Side-chain changes in a minibinder against a putative ABC transport system ATP-binding protein

The target was a putative ABC transport system ATP-binding protein from Microbacteriaceae.

Target sequence: MFQQFFLNPNASVLENVVLPLKIAGVGARERKARGIAVLAQLELDDKARNKAIDLSGGQKQRVVIARALVNNPKVIFADEPTGNLDSATGRLVEDMLFTLNKEHGITLVIVTHDTELAARCDRQMFIRDGREVRSLDNQGAAA

Starting binder sequence: MSMYERPAQYVAIAAPKGKKDWKVYEKDGKLIMEVPLDDGIILEIIIDKDGNVSVNKKPESERQ

The predicted pose of the binder on its target:
Amino acid sequence: MFQQFFLNPNASVLENVVLPLKIAGVGARERKARGIAVLAQLELDDKARNKAIDLSGGQKQRVVIARALVNNPKVIFADEPTGNLDSATGRLVEDMLFTLNKEHGITLVIVTHDTELAARCDRQMFIRDGREVRSLDNQGAAA
Amino acid sequence: MSMYERPAQYVAIAAPKGKKDWKVYEKDGKLIMEVPLDDGIILEIIIDKDGNVSVNKKPESERQ
């Protein structure tokens, strides 16, 4: 939940992405084909043979997203998905997430301190001490 | 380190078909949001007292 990145740094990008398929018993040829397809979706297929340690923070985050996509999920849960990224790089990653939402029918569940990221979603709750705290702006709009 | 209470954060949802028949309620000291998905599945988002977020799926027939 608090983890931003969880990649094997000495494994290739492709090996990191297809790990869920390998655990599920999917054969090597199919794993490779599906892994390359999700990497291409995130504009990272040219890095498939690179070691994960050699990627930028933004590229590493896209590999994490690709790994989440490789089993064709209905929902992605993202805890602070851009918390380690500068503003410009973070925006690119956010745009890719919302493309998945709008064009691929994926529901996003996002935990974040970033007010602008939360505002891009359909609904947001501001949580303090396990309880929802109302925003003055949201209270006026929600009434 | 993870024993410290989480600071205030947003829990935000983007669904492919927008907001429809979402429920928010409290049960046993937890905040629960139910988000209907396609195919008769309910996404259950649970926020506990410590601010931990978990996500489950359940069939619509088990909605209570």
């Amino acid at each position: 939940m608090f983890q931003q990145f969880f990649l094997n740094p000495n494994a290739s990008v492709l090996e990191n992405v297809v790990l869920p398929l390998k655990i599920a018993g999917v054969g090597a040829r199919e794993r490779k084909a599906r892994g390359i397809a999700v990497l291409a979706q995130l504009e990272l297929d040219d890095k498939a043979r690179n070691k994960a340690i050699d990627l930028s923070g933004g590229q590493k985050q896209r590999v994490v997203i690709a790994r989440a996509l490789v089993n064709n999920p209905k929902v992605i849960f993202a805890d602070e998905p851009t918390g380690n990224l500068d503003s410009a790089t973070g925006r690119l990653v956010e745009d890719m997430l919302f493309t998945l939402n709008k064009e691929h029918g994926i529901t996003l569940v996002i935990v974040t301190h970033d007010t602008e990221l939360a505002a891009r979603c359909d609904r947001q709750m501001f949580i303090r001490d396990g309880r929802e705290v109302r925003s003055l702006d949201n209270q006026g709009a929600a009434a | 380190m993870s024993m410290y209470e989480r600071p205030a954060q947003y829990v935000a949802i983007a669904a492919p078909k927008g907001k429809k028949d979402w429920k928010v309620y409290e049960k046993d000291g937890k905040l629960i949001m139910e988000v209907p998905l396609d195919d008769g599945i309910i996404l259950e988002i649970i926020i506990d007292k410590d601010g931990n977020v978990s996500v489950n799926k359940k069939p619509e027939s088990e909605r209570q």

All structures and binding effects were computed rather than measured, and may be mistaken.

1. The first variant was L31Y+L43M+D48E. In the starting binder, L43 rested against target V75, while L31 and D48 only grazed the region around target G130. Binding probably deteriorated, according to the prediction, and the starting design remained the current lead. Y31 lay against target M125, M43 still met V75, and E48 had no stable partner. These contacts did not explain the decline.

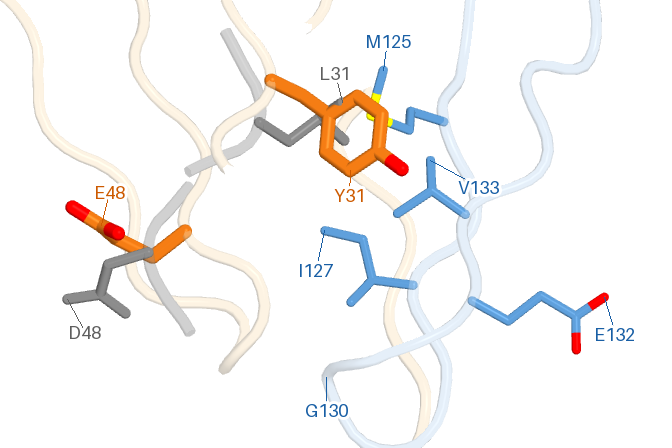
Binder changes L31Y+D48E near target M125, I127, G130 and E132, with old side chains in gray, new ones in orange and target residues in blue. Throughout, dashed lines are the polar contacts of just the one model drawn; the text counts only contacts that most of the models share.

2. A15P replaced a binder loop alanine whose backbone hydrogen-bonded to target D122. Predicted binding was diminished, and the change was dropped. Proline still touched D122 but lost the hydrogen bond, plausibly because its ring leaves no amide hydrogen to donate.

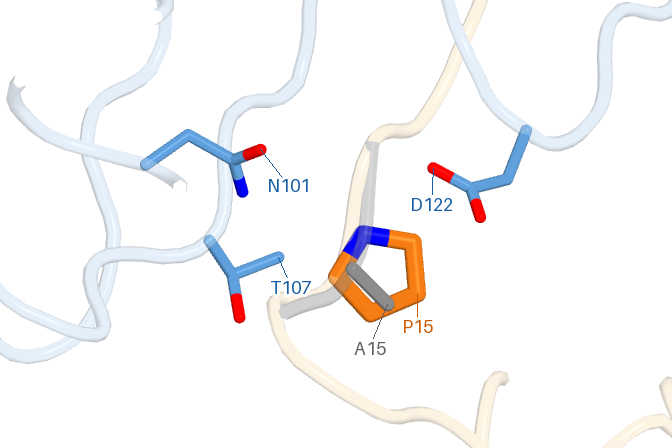
Binder change A15P beside target N101, T107 and D122.

3. In I13G+K49N+N52W, the main interface residue altered was I13, in the binder's first strand, which formed backbone hydrogen bonds with target D122 and R123. Binder K49 skimmed target D129 and G130, and N52 had no lasting contact. This variant fell far short of the current lead in predicted binding and was discarded. No reliable complex emerged. Glycine may have made the strand too flexible, although its effect was not isolated.

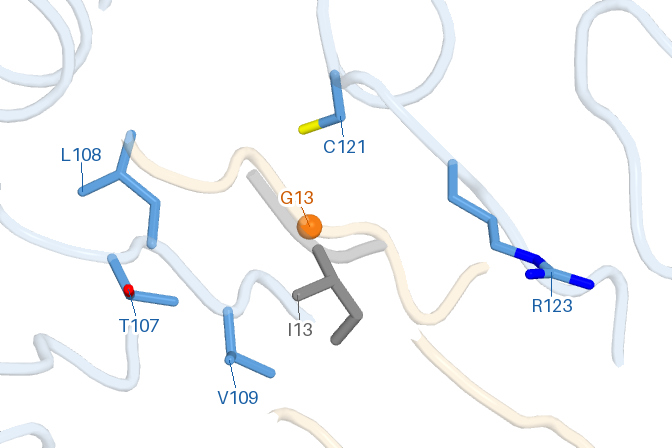
Binder change I13G with target T107, V109, C121 and R123.

4. A12K+I13L+P16E altered the same strand and the following loop. Binder A12 paired with the backbone of target I110 and faced A118, C121 and Q124; I13 paired with target D122 and R123; and P16 touched target G105 and T107. The variant was predicted to lose much of its affinity and was not kept. It could not be placed with confidence, perhaps because lysine was too long for the alanine's space.

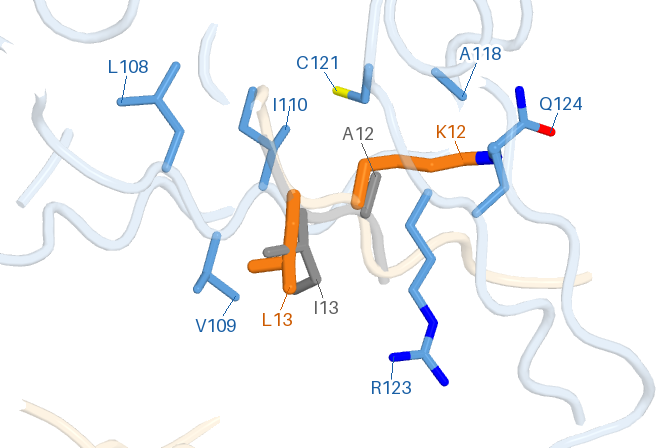
Binder changes A12K+I13L among target I110, A118, C121 and Q124.

5. R6K exchanged a binder loop residue that had no consistent target contact. Relative to the current lead, predicted affinity was neither raised nor lowered, and arginine was retained. Lysine also found no partner, so a swap that preserved the charge presumably mattered little.

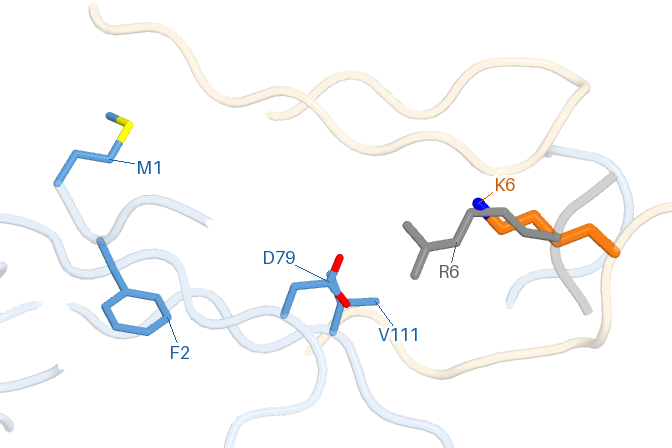
Binder change R6K with target M1, F2, D79 and V111.

6. A12W changed only the binder alanine facing target A118, C121 and Q124. Modelled binding deteriorated sharply, and the variant was set aside. No dependable binding arrangement was found. The likeliest reading was that an indole ring could not fit where the strand ran so close to the target.

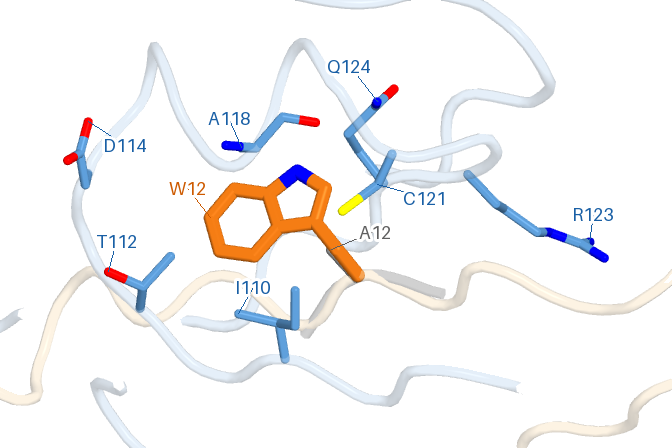
Binder change A12W among target I110, A118, C121 and Q124.

7. R6L+V11F replaced the binder's unengaged R6 together with V11, which paired with the backbone of target M125 and nestled against M125 and I127. Predicted binding was greatly diminished, and neither change was kept. The binder's placement became uncertain. Crowding by phenylalanine seemed the more likely cause, though the changes were not separated.

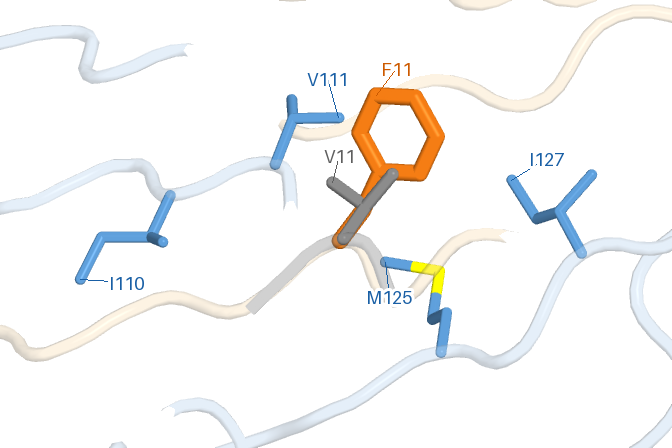
Binder change V11F near target I110, V111, M125 and I127.

8. I13V+V24T+V55L involved three binder strands. I13 paired with target D122 and R123, V24 brushed target R123 and M125, and V55 touched target F77. This variant outperformed the current lead in predicted binding and replaced it. V13 kept the backbone bonds, L55 kept the F77 contact, and T24 gained a hydrogen bond to R123. Elsewhere, binder E5 formed a salt bridge with target R128, and L37 reached target V75. Threonine's hydroxyl and leucine's longer reach could both have contributed.

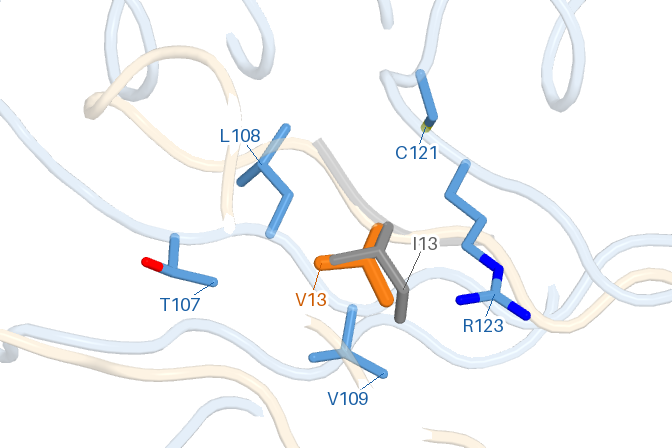
Binder change I13V with target T107, V109, C121 and R123.

9. A12V modestly enlarged the binder side chain facing target A118, C121 and Q124. The variant was expected to lose affinity, so alanine stayed. Valine preserved the backbone bond to target I110 and added packing there, but binder Y10 lost contact with target Q124, and the E5 salt bridge disappeared. Even two extra methyl groups appeared to strain the fit.

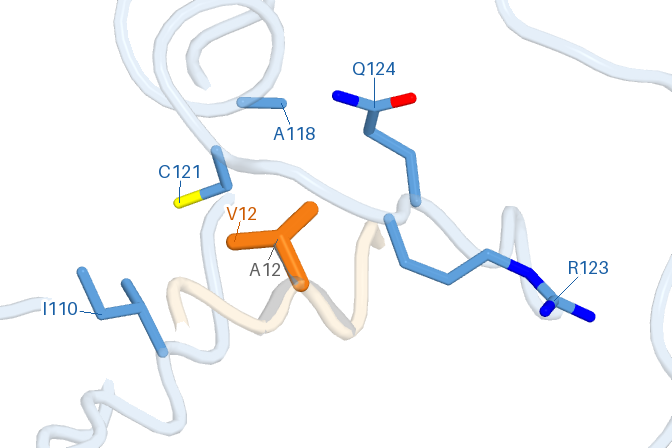
Binder change A12V among target I110, A118, C121 and Q124.

10. Next came A8G+Y10M+L55A. Binder A8 touched target F126, and L55 touched target F77. Y10 hydrogen-bonded to target T112 and T115 and lay against A118, Q124 and F126. Computed affinity was lowered relative to the current lead, which stood. M10 kept the T112 backbone bond but not the T115 bond, while G8 and A55 made only faint contacts. Reduced packing at the two shortened positions may have added to the loss.

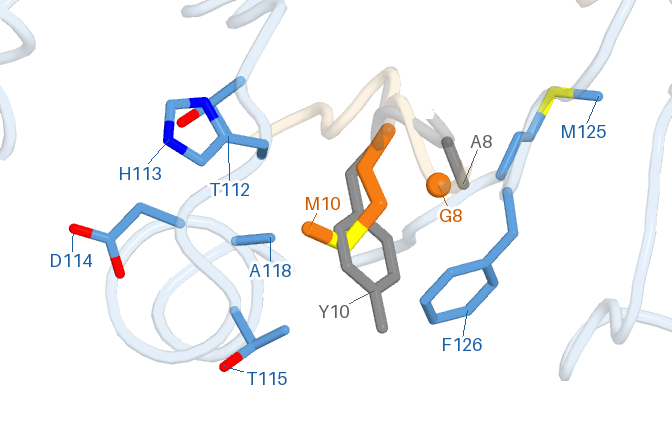
Binder changes A8G+Y10M near target T112, T115, A118 and F126.

11. E26I+D38S+L55F replaced binder E26, which had no regular partner, D38, which grazed target K74, and L55, which met target F77. Predicted binding deteriorated severely, and the variant was dropped. F55 reached target F2 and V109 as well as F77, but binder L37 lost target V75, and the salt bridges from binder E5 and D39 vanished. The ring may have displaced neighbouring strands despite making more contacts itself.

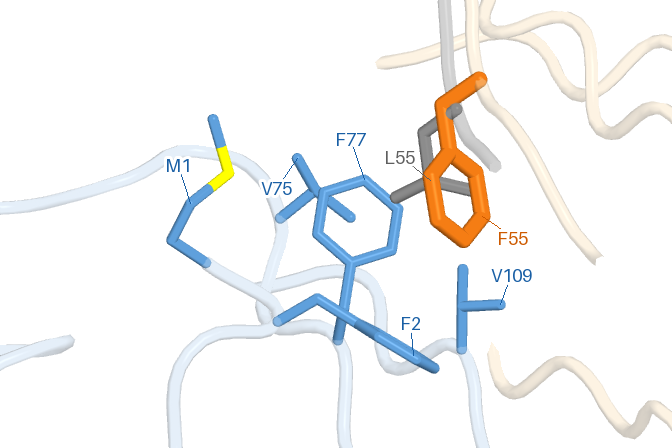
Binder change L55F among target F2, V75, F77 and V109.

12. V13I+A15V+K57I altered binder V13 and A15, both backbone-bonded to target D122, and K57, which made no sustained contact. Predicted binding was preserved, and the current lead was retained. I13 and V15 maintained the backbone bonds, and I57 remained unengaged. Positions 13 and 15 thus seemed to tolerate some variation when their hydrogen bonds survived.

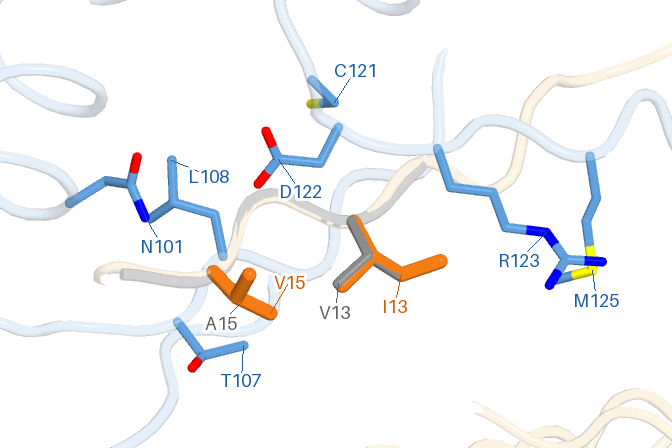
Binder changes V13I+A15V beside target N101, D122 and R123.

13. E5L+D39N+L55D changed binder E5 and D39, salt-bridged to target R128 and K74 respectively, and the leucine against target F77. This variant underperformed the current lead in modelled binding and was not adopted. Both bridges were lost, and D55 placed a carboxylate against the nonpolar F77 ring. Either effect could have accounted for the decline.

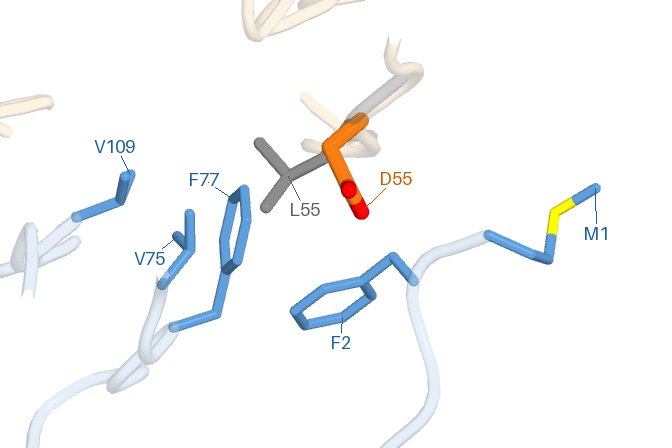
Binder change L55D among target F2, V75, F77 and V109.

14. Y4K+Y10L+P16E replaced the binder's unengaged Y4, the tyrosine bonded to target T112 and T115, and the proline lying along target G105, I106 and T107. The variant was predicted to lose affinity and was set aside. L10 lost the T115 hydrogen bond and the contact with target Q124, E16 retained only G105, and K4 found no partner. Poorer fit at both ends of the first strand was a plausible cause.

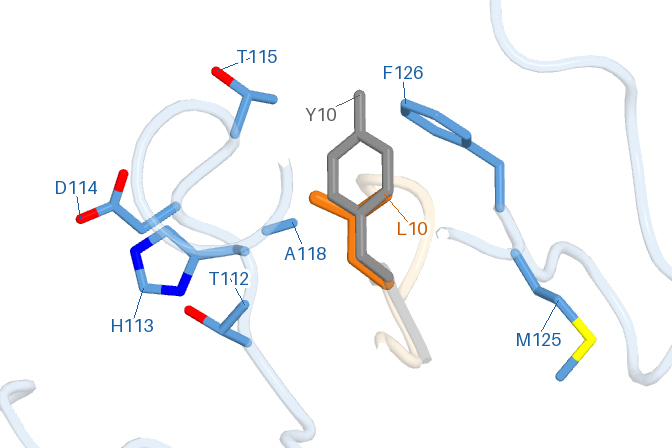
Binder change Y10L near target T112, T115, A118 and F126.

15. Q9F+Y10I altered adjacent binder residues. Q9 touched target V111 and paired with the I127 backbone, while Y10 lay against target T115, A118, Q124 and F126. Predicted affinity was raised, and this variant became the current lead. Both positions kept their backbone bonds, F9 added packing against target I127, and I10 reached target L136. Binder R6 also gained a salt bridge to target D79, and P7 a backbone bond to target D129. Better hydrophobic fit probably outweighed the lost T115 hydrogen bond, although neither change could be credited alone.

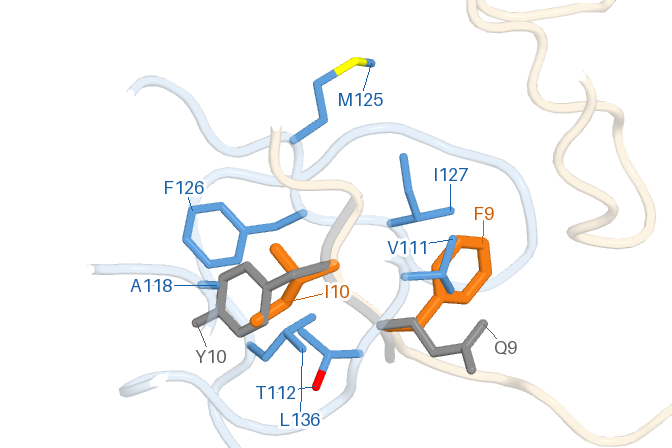
Binder changes Q9F+Y10I with target V111, F126, I127 and L136.

16. W22I replaced a binder loop tryptophan that leaned on target D122 and R123. By the prediction, binding probably improved, and the change was carried forward. I22 still touched R123 and now made a backbone hydrogen bond to it. Binder K20 reached target D122, and D38 formed a salt bridge with target K74. The smaller side chain may have let the loop settle closer.

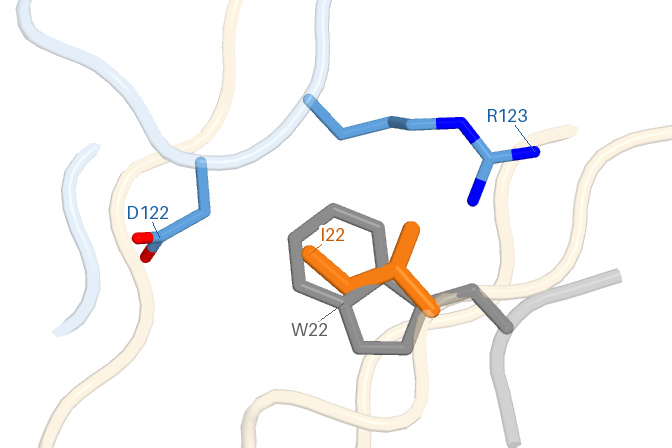
Binder change W22I beside target D122 and R123.

17. K23R+L37N exchanged binder K23, which lacked a stable contact, and L37, which rested on target V75. This variant matched the current lead in predicted binding and did not replace it. R23 only brushed target R123, while N37 hydrogen-bonded to target T107. That bond may have offset the loss of the V75 contact and of the binder's D38 salt bridge.

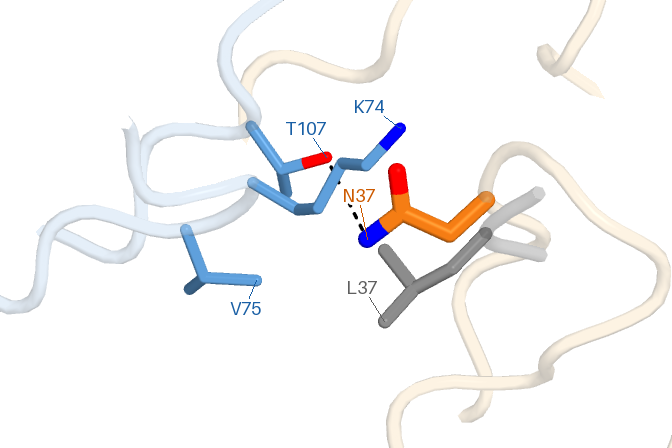
Binder change L37N near target K74, V75 and T107.

18. P7L+F9E+I10F changed binder P7, backbone-bonded to target D129; F9, against target V111 and I127; and I10, whose target neighbours included Q124, F126 and L136. The variant was expected to lose a great deal of affinity and was discarded. L7 lost the backbone bond, F10 no longer reached Q124 or L136, and E9 lay close to target E80. Repulsion between the two carboxylates likely compounded the lost contacts.

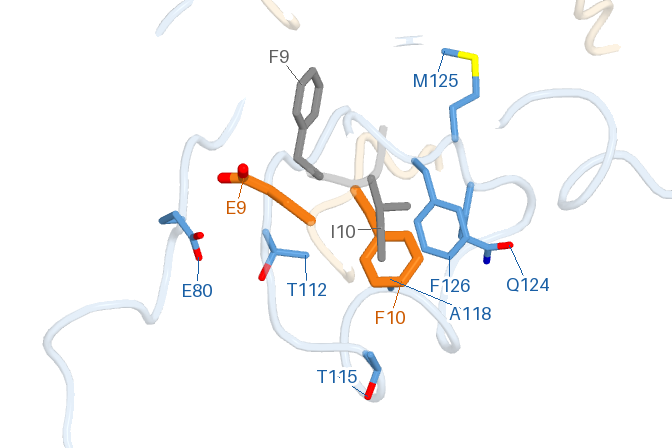
Binder changes F9E+I10F with target E80, T115, A118 and F126.

19. I10L+A12K+V53I replaced binder I10 and A12, both against target A118, and V53, against target F77 and V111. Computed affinity was greatly lowered, and the current lead stood. I53 kept the same partners, L10 lost target A118 and Q124, and K12 lay against target A118, C121 and Q124. Binder V11 and M33 also lost packing. Crowding by lysine would fit the other results at position 12, though it was not isolated here.

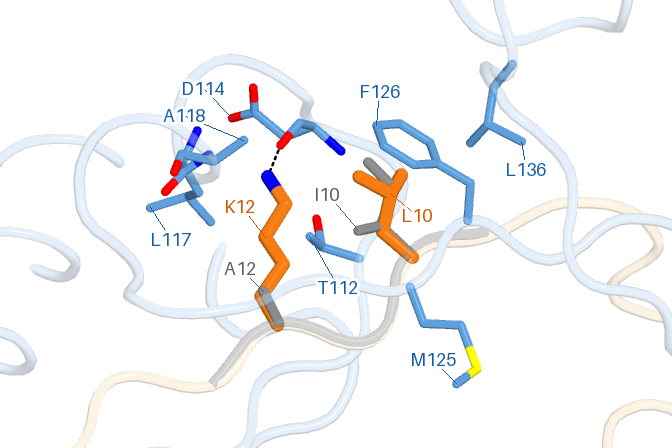
Binder changes I10L+A12K near target T112, A118, F126 and L136.

The best design overall was variant 16, which carried Q9F+Y10I+I13V+W22I+V24T+V55L. It was predicted to bind far better than the starting design, with a confidently modelled interface.

Final binder sequence: MSMYERPAFIVAVAAPKGKKDIKTYEKDGKLIMEVPLDDGIILEIIIDKDGNVSLNKKPESERQ

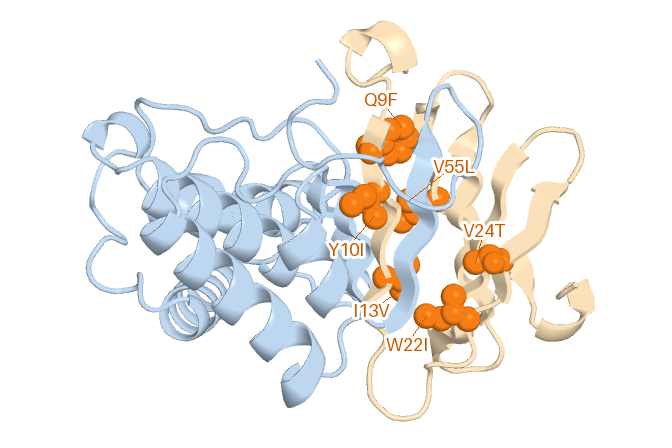
The final complex, with the target in pale blue, the binder in pale orange and side chains differing from the start as orange spheres.

The predictions favored a binder whose residues 9 to 14 formed a strand hydrogen-bonded between target L108 to T112 on one side and D122 to I127 on the other. Along this strand, they preferred phenylalanine at 9 together with isoleucine at 10, valine at 11, and valine or isoleucine at 13. The clearest preference was for alanine at 12, facing target A118 and C121. Binder A14, against target F98, L108 and C121, was never varied.

Around the strand, the favored design had a medium-sized aliphatic residue at 55 against target F77, isoleucine at 22 and threonine at 24 beside target R123, and proline at 16 against target G105 and T107. The predictions disfavored larger residues at 12 and proline at 15. Less directly, since these came in combinations, they argued against glycine at 13, phenylalanine at 11 or 55, and negative charge at 9 or 55.